Recognition of an HPt domain by a nanobody

The target is an HPt domain-containing protein from an unclassified Marinomonas, and the sequence used may be one domain of it. The site brings together the two ends of its chain and the neighboring helices, mixing nonpolar side chains with charged and polar ones.

Target sequence: MSELIDKKAITLLISQLGLAMVTEVVEAFVPDAQQNVLFLQTHWQMDQGKALRIKSHSLKSSSANIGFKQLSSLAKKLEECCLSNSEHEFNKHREELDELSQVLEASINELALMGLAQRKL

Starting nanobody sequence: QVQLQESGGGVVGPGGSLRLACAFSGRSASDFSVAWFRQTPGEERDFVAAIWADDDLTSYGDFVEGRFTITRDNAKNTVNLQMNFLKPEDTADYYCAAITYDRGYRSTEYWGQGTQVTVSS

Structure prediction before any mutation:
Amino acid sequence: MSELIDKKAITLLISQLGLAMVTEVVEAFVPDAQQNVLFLQTHWQMDQGKALRIKSHSLKSSSANIGFKQLSSLAKKLEECCLSNSEHEFNKHREELDELSQVLEASINELALMGLAQRKL
Amino acid sequence: QVQLQESGGGVVGPGGSLRLACAFSGRSASDFSVAWFRQTPGEERDFVAAIWADDDLTSYGDFVEGRFTITRDNAKNTVNLQMNFLKPEDTADYYCAAITYDRGYRSTEYWGQGTQVTVSS
Repeated sequence: MSELIDKKAITLLISQLGLAMVTEVVEAFVPDAQQNVLFLQTHWQMDQGKALRIKSHSLKSSSANIGFKQLSSLAKKLEECCLSNSEHEFNKHREELDELSQVLEASINELALMGLAQRKL
Repeated sequence: QVQLQESGGGVVGPGGSLRLACAFSGRSASDFSVAWFRQTPGEERDFVAAIWADDDLTSYGDFVEGRFTITRDNAKNTVNLQMNFLKPEDTADYYCAAITYDRGYRSTEYWGQGTQVTVSS
């Protein structure tokens, strides 16, 4: 299983901003990431390729910036799929698409344990 | 079966020190990211400190202000919290917690039973 969180990136952010501010950044990221993941999962078809590429790129970049390493990795694969203009490649990545919401949730749970996100009961 | 047990709580005067231990049974503590939380009655749990699995990076709640140190002791299979310069505001039940994930990214949280720290003025 790939590492969920880029520990060096998030530790650097904490050193620069403090724990409280990093927690606020993570909490602002989460709803935007959830919307992007939902869009990708519900609109995954080749005639939507441009919109899917834009959402994949956005999710990849925002995830990387705050240390959501596995989520960024999945989003990168999906972005590359959209750039290929290949129906075969498009259909091949359904497993990565299905993993997005699970990886996002697992990443949030790990950060919550480490004091960087609000805990969900 | 993984179980966590806290120890080392007690009563101390202001400015004093205590060392808490979170003992793991069933598996090696080194397999887990581990956190300490504290709770006063009627309030949500406050994040105190965490140590990441693998590379032992640490994070601390802002109220710690350099007074506490989290460490891993693989020989004793514990994660420890050294608490120095204790204040009455540090009075609480202290809990350790750990999280794991399976190959489907389903998380399991493990919590100890708590150890009381009382800082009397």

Residues are numbered sequentially along each chain, without an antibody numbering scheme, and all edits are in the nanobody, or binder. Every structure and outcome here comes from computer prediction, not from an experiment.

1. T108K, in CDR3, is predicted to stabilize the complex relative to the starting design. Neither threonine nor lysine keeps a steady contact with the target, so the interface does not explain the gain. The edit is carried forward.

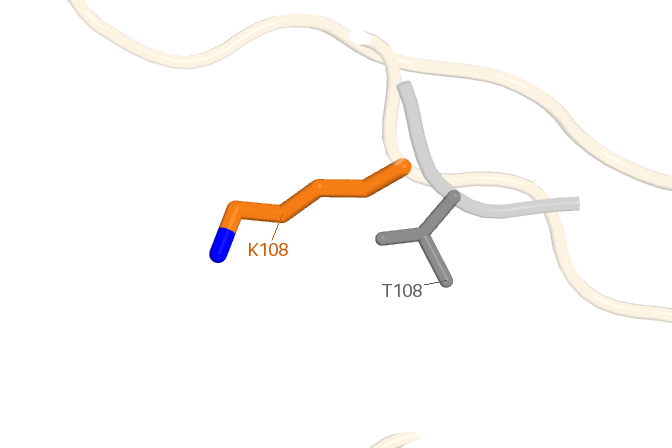
T108K, with no target residue close enough to draw; close-ups show old side chains in gray, new ones in orange and target residues in blue. Dashes in these pictures mark polar contacts in a single prediction; some don't hold up in repeat predictions, and the text doesn't count them.

2. With Y101N, in CDR3, computed binding falls sharply against the best design so far. The tyrosine lies against target L4, A106 and E110 and hydrogen-bonds to the backbone of the latter two, whereas asparagine only grazes target E3 and K7. Binder S33 also loses its hydrogen bond to target E110. The short amide probably cannot replace the ring's reach and surface, and tyrosine stays.

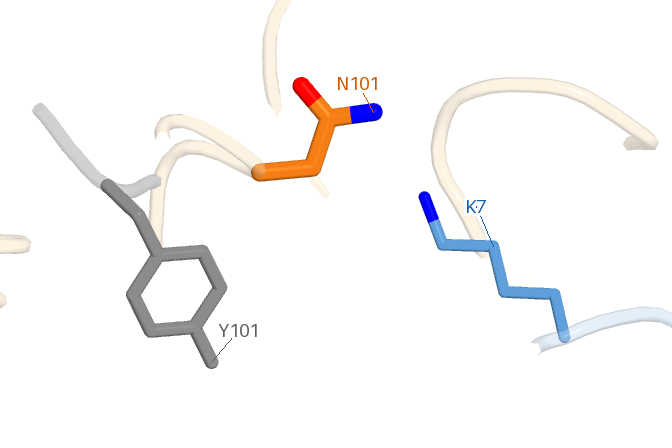
Y101N near target K7, with the old binder laid onto the new pose.

3. W52A and A53G, together in CDR2, are predicted to destabilize the complex greatly. The tryptophan spans target I5, K7, E110, L111 and M114, while alanine reaches only M114. The backbone hydrogen bond from binder position 53 to target K7 also disappears. Loss of the broad indole is a likely cause, though a more flexible loop could contribute. Both edits are dropped.

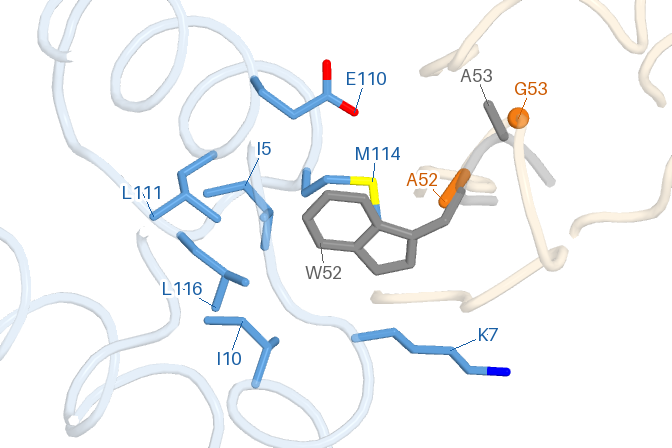
W52A and A53G with target I5, K7, I10, E110, L111, M114 and L116.

4. D102L, in CDR3, sends computed binding far down. Both side chains merely brush target M1, but elsewhere binder S33 and I99 lose their contacts with target E110, even as binder Y101 gains a hydrogen bond to it. The aspartate may help shape the loop, and it is retained.

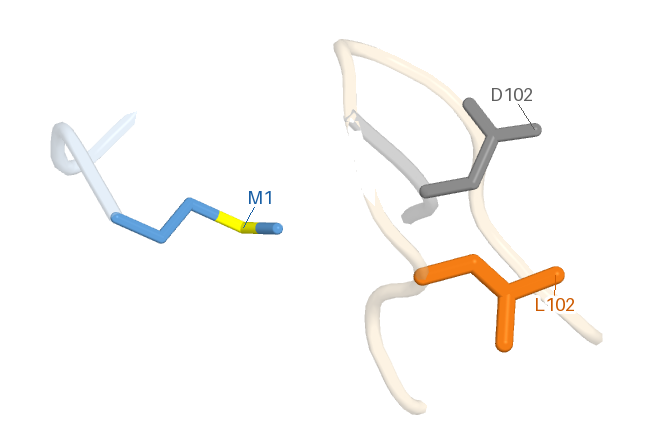
D102L beside target M1.

5. For I51M, in CDR2, computed binding goes up. Either residue makes only marginal contact with target M114, and the salt bridge between binder D54 and target K7 is lost, so the contacts offer no reason for the improvement. The best design so far now carries T108K and I51M.

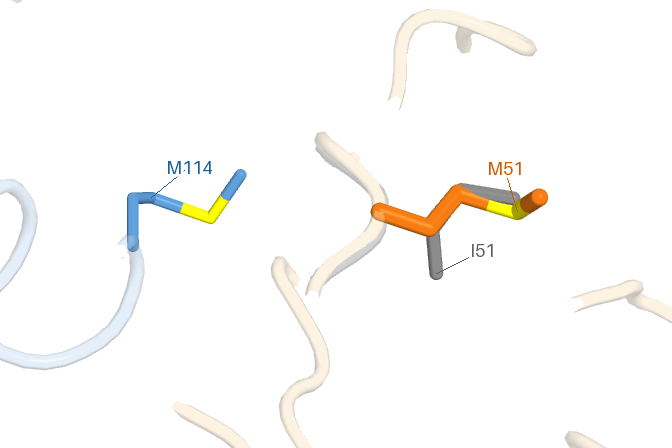
I51M near target M114.

6. Combining L57M in CDR2 with A97V in CDR3 is predicted to destabilize the complex severely. Leucine rests on target K7 and T11, while methionine keeps only K7. Valine presses on target L113, which alanine scarcely reaches, and binder E109 loses its salt bridge to target R119. Lost packing at one position or crowding at the other could be responsible, and neither edit is kept.

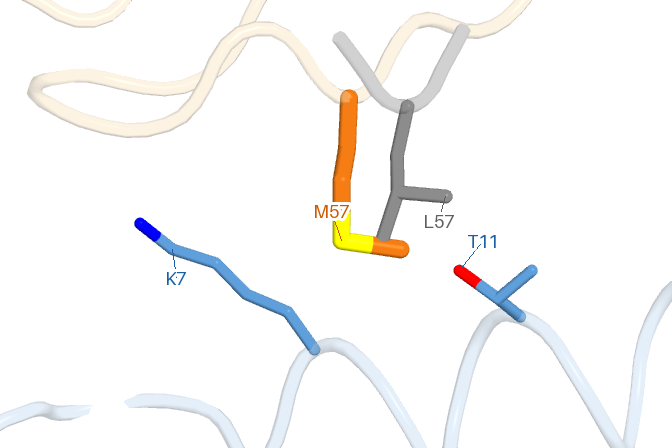
L57M with target K7 and T11.

7. G104A and Y105V, both in CDR3, bring a large drop in computed binding. The tyrosine covers target L4, Q70, E99, Q102 and V103 and hydrogen-bonds to Q70, and the glycine skims target Q102. Neither replacement holds a steady contact. Removing the ring and its hydroxyl is the likelier cause, but the edits are not separated, and both are discarded.

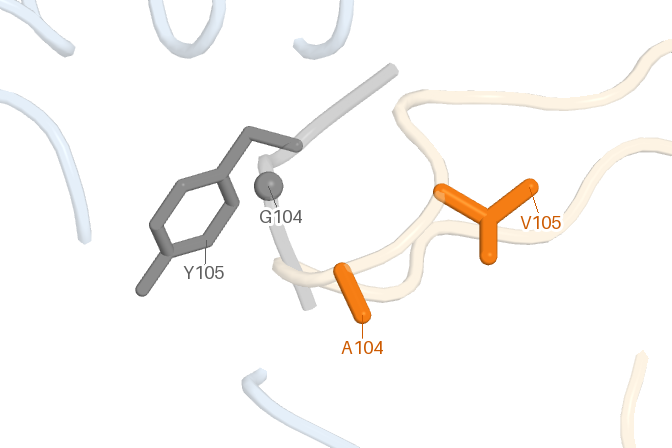
G104A and Y105V, with the old binder laid onto the new pose and no target residue close enough to draw.

8. S33T, in CDR1, leaves computed binding about the same. Threonine preserves serine's hydrogen bond and packing with target E110 and adds contact with target M114. The shared hydroxyl seems to do the useful work, with little return from the extra methyl group. Serine remains.

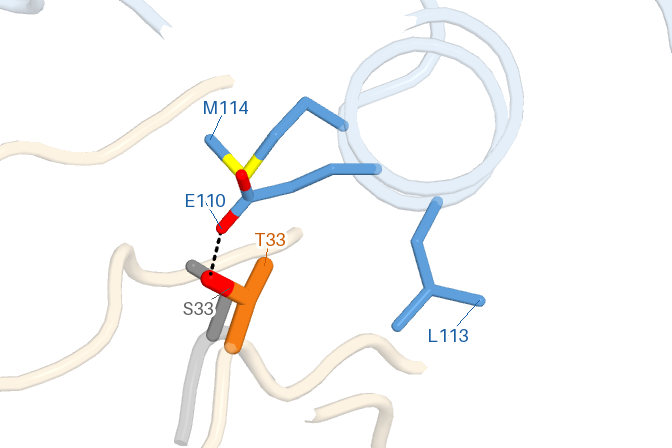
S33T with target E110, L113 and M114.

9. I99L, in CDR3, is predicted to destabilize the complex. Both isomers sit against target N109, E110 and L113, although binder Y101 loses touch with target M1. The contacts say little about the cause; isoleucine's branching near the backbone may fit this surface or support the loop better. The edit is set aside.

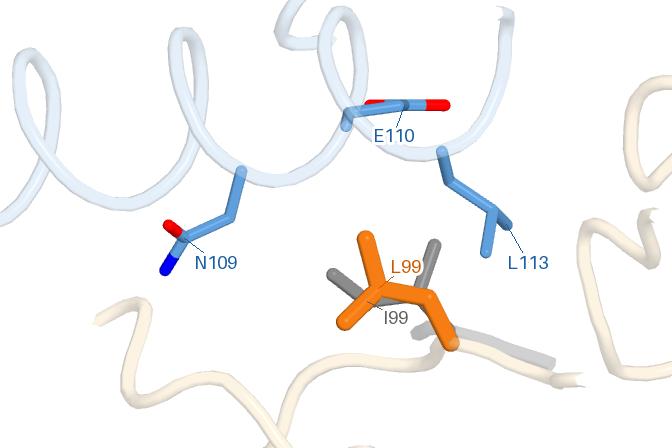
I99L against target N109, E110 and L113.

10. Computed binding is essentially unchanged by D55E, in CDR2. The longer glutamate lies against target K7, which aspartate hardly reaches, but forms no salt bridge with it. Closeness to an opposite charge apparently earns little here, and aspartate stays.

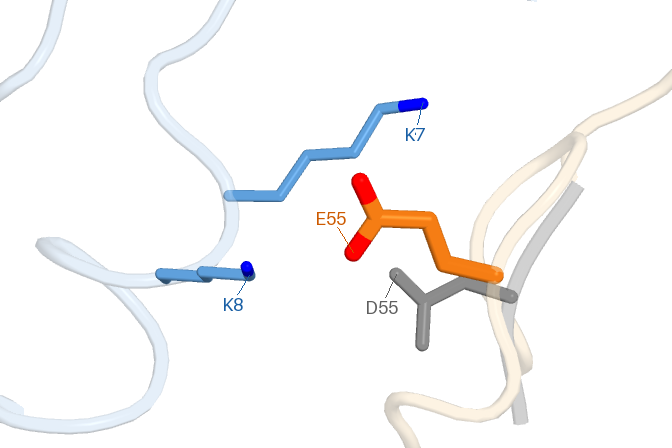
D55E near target K7 and K8.

11. A35T, in CDR1, is predicted to destabilize the complex strongly. Threonine keeps alanine's packing on target L113 and adds a hydrogen bond to its backbone, and the salt bridge from binder D54 to target K7 returns. However, binder S59 loses its hydrogen bond to the target M114 backbone, and binder Y105 leaves target Q102. The extra bulk may shift the whole fit, so the new polar contacts come at a cost. Alanine is kept.

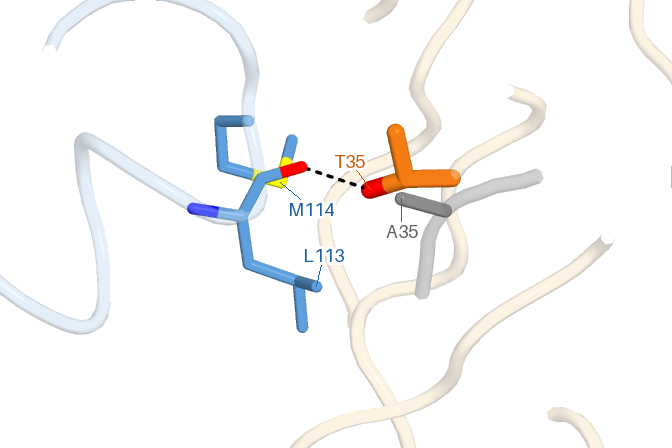
A35T with target L113 and M114.

12. With S107Y, in CDR3, computed binding goes down steeply. Serine hydrogen-bonds to target N109, whereas tyrosine only leans on it, and binder Y105 loses contact with target Q102. The ring probably carries its hydroxyl too far out to replace that bond and may displace the loop. The edit is not adopted.

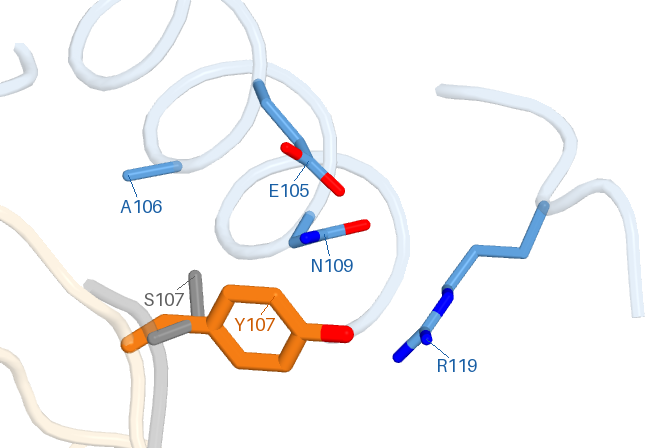
S107Y among target E105, A106, N109 and R119.

13. A97I, alone in CDR3, is predicted to destabilize the complex by a wide margin. Like the earlier valine, isoleucine presses on target L113 where alanine makes only glancing contact. Binder E109 again loses its salt bridge to target R119, while binder W111 meets target L121. Both results suggest too little room for a branched side chain, and alanine remains.

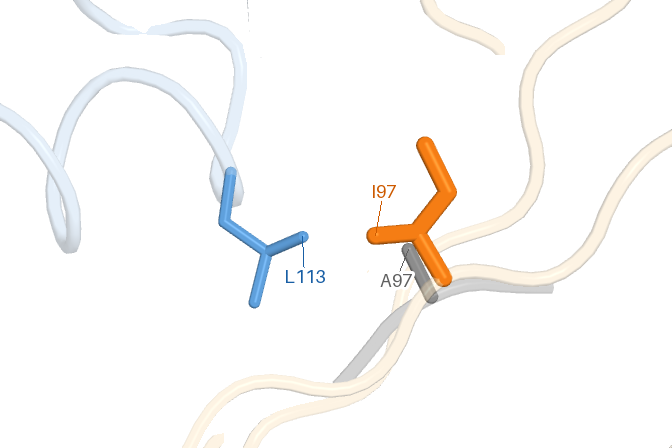
A97I beside target L113.

14. G104N, in CDR3, makes no clear difference to computed binding and is not carried forward. Asparagine, like glycine, just skims target Q102, and elsewhere binder F47 picks up target L19. Glycine thus seems dispensable, which points further toward Y105V as the costly edit in candidate 7, although G104A is never tested alone.

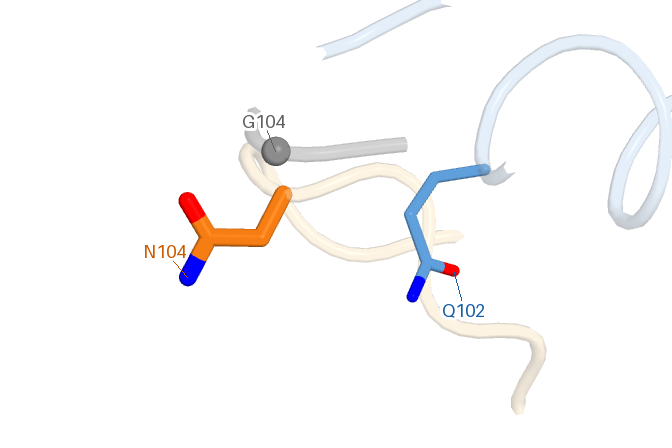
G104N near target Q102.

15. Y101M, in CDR3, lowers computed binding. In the best design so far, the tyrosine rests on target M1 and L4 and hydrogen-bonds to the backbone of target S2 and L4. Methionine keeps the packing and adds target A106, but makes no hydrogen bonds. Its nonpolar length may explain why it costs less than asparagine did on an earlier design. Tyrosine is retained.

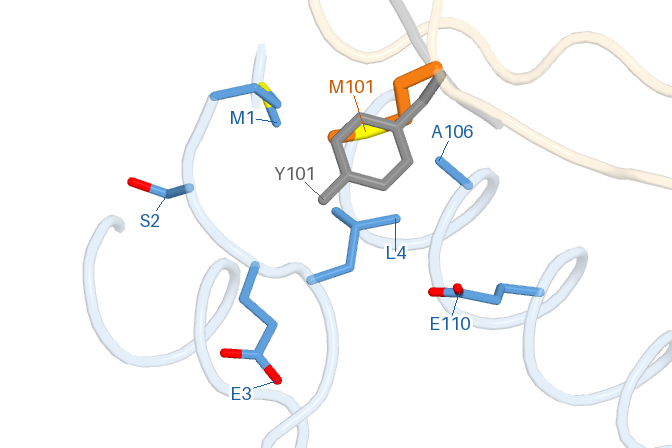
Y101M with target M1, S2, E3, L4, A106 and E110.

16. V34S in CDR1 and E109L in CDR3 are together predicted to stabilize the complex. Binder position 34 has minimal contact with target L113 before and after. Position 109 trades its salt bridge with target R119 for packing on target L121, which binder W111 also meets, and binder E44 gains a salt bridge to target K120. A better hold on the target's tail is a plausible reason, though neither edit can be credited alone. Both are kept.

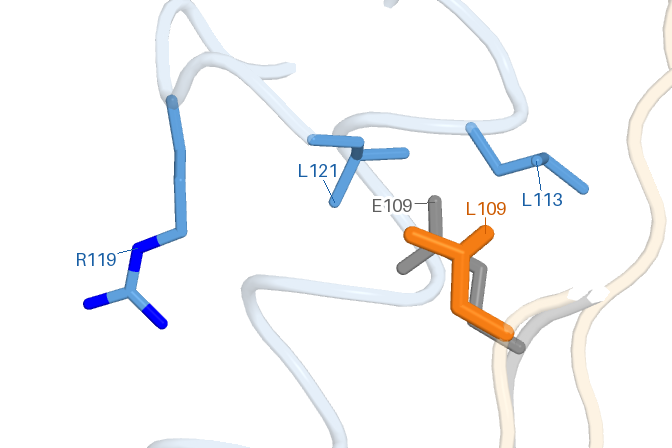
E109L with target L113, R119 and L121.

Candidate 16 is the best design overall, carrying V34S, I51M, T108K and E109L. Its computed binding is far above that of the starting design, and its interface is predicted with confidence.

Final nanobody sequence: QVQLQESGGGVVGPGGSLRLACAFSGRSASDFSSAWFRQTPGEERDFVAAMWADDDLTSYGDFVEGRFTITRDNAKNTVNLQMNFLKPEDTADYYCAAITYDRGYRSKLYWGQGTQVTVSS

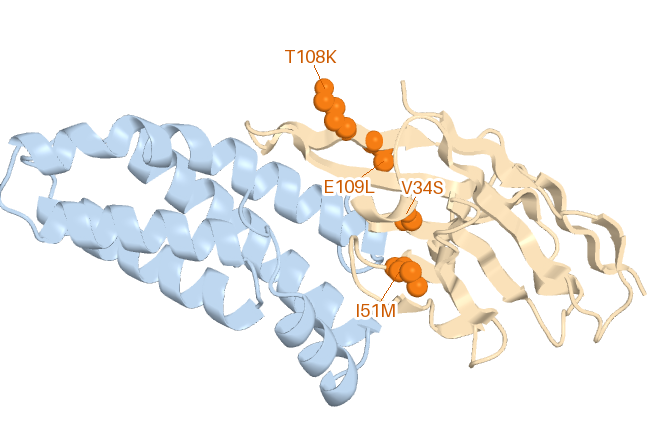
The whole final complex, with the target in pale blue, the binder in pale orange and side chains that differ from the start as orange spheres.

On this target, the predictions favor an interface carried by large aromatic side chains. Binder W52 spans target I5, K7, E110, L111 and M114, binder Y101 covers the target's N-terminus, and binder Y105 reaches the patch around target Q70 and V103. The evidence is most direct for Y101, since the other two are changed only alongside a neighbor.

Around target L113, the predictions favor alanine at binder positions 35 and 97 and isoleucine at 99. Small hydroxyl-bearing residues suit the nearby polar groups: serine or threonine at binder position 33 for target E110, and serine at 107 for target N109. At the target's tail, leucine at binder position 109, tested with serine at 34, is preferred to the glutamate and its salt bridge. Binder M51, K108 and D102 are also favored, despite little or no direct contact.

The changes to avoid are shrinking the aromatic residues, adding bulk at binder positions 35, 97 or 107, and placing leucine at 99 or 102. An added contact is not enough in itself, since several candidates gain one while computed binding stays level or falls.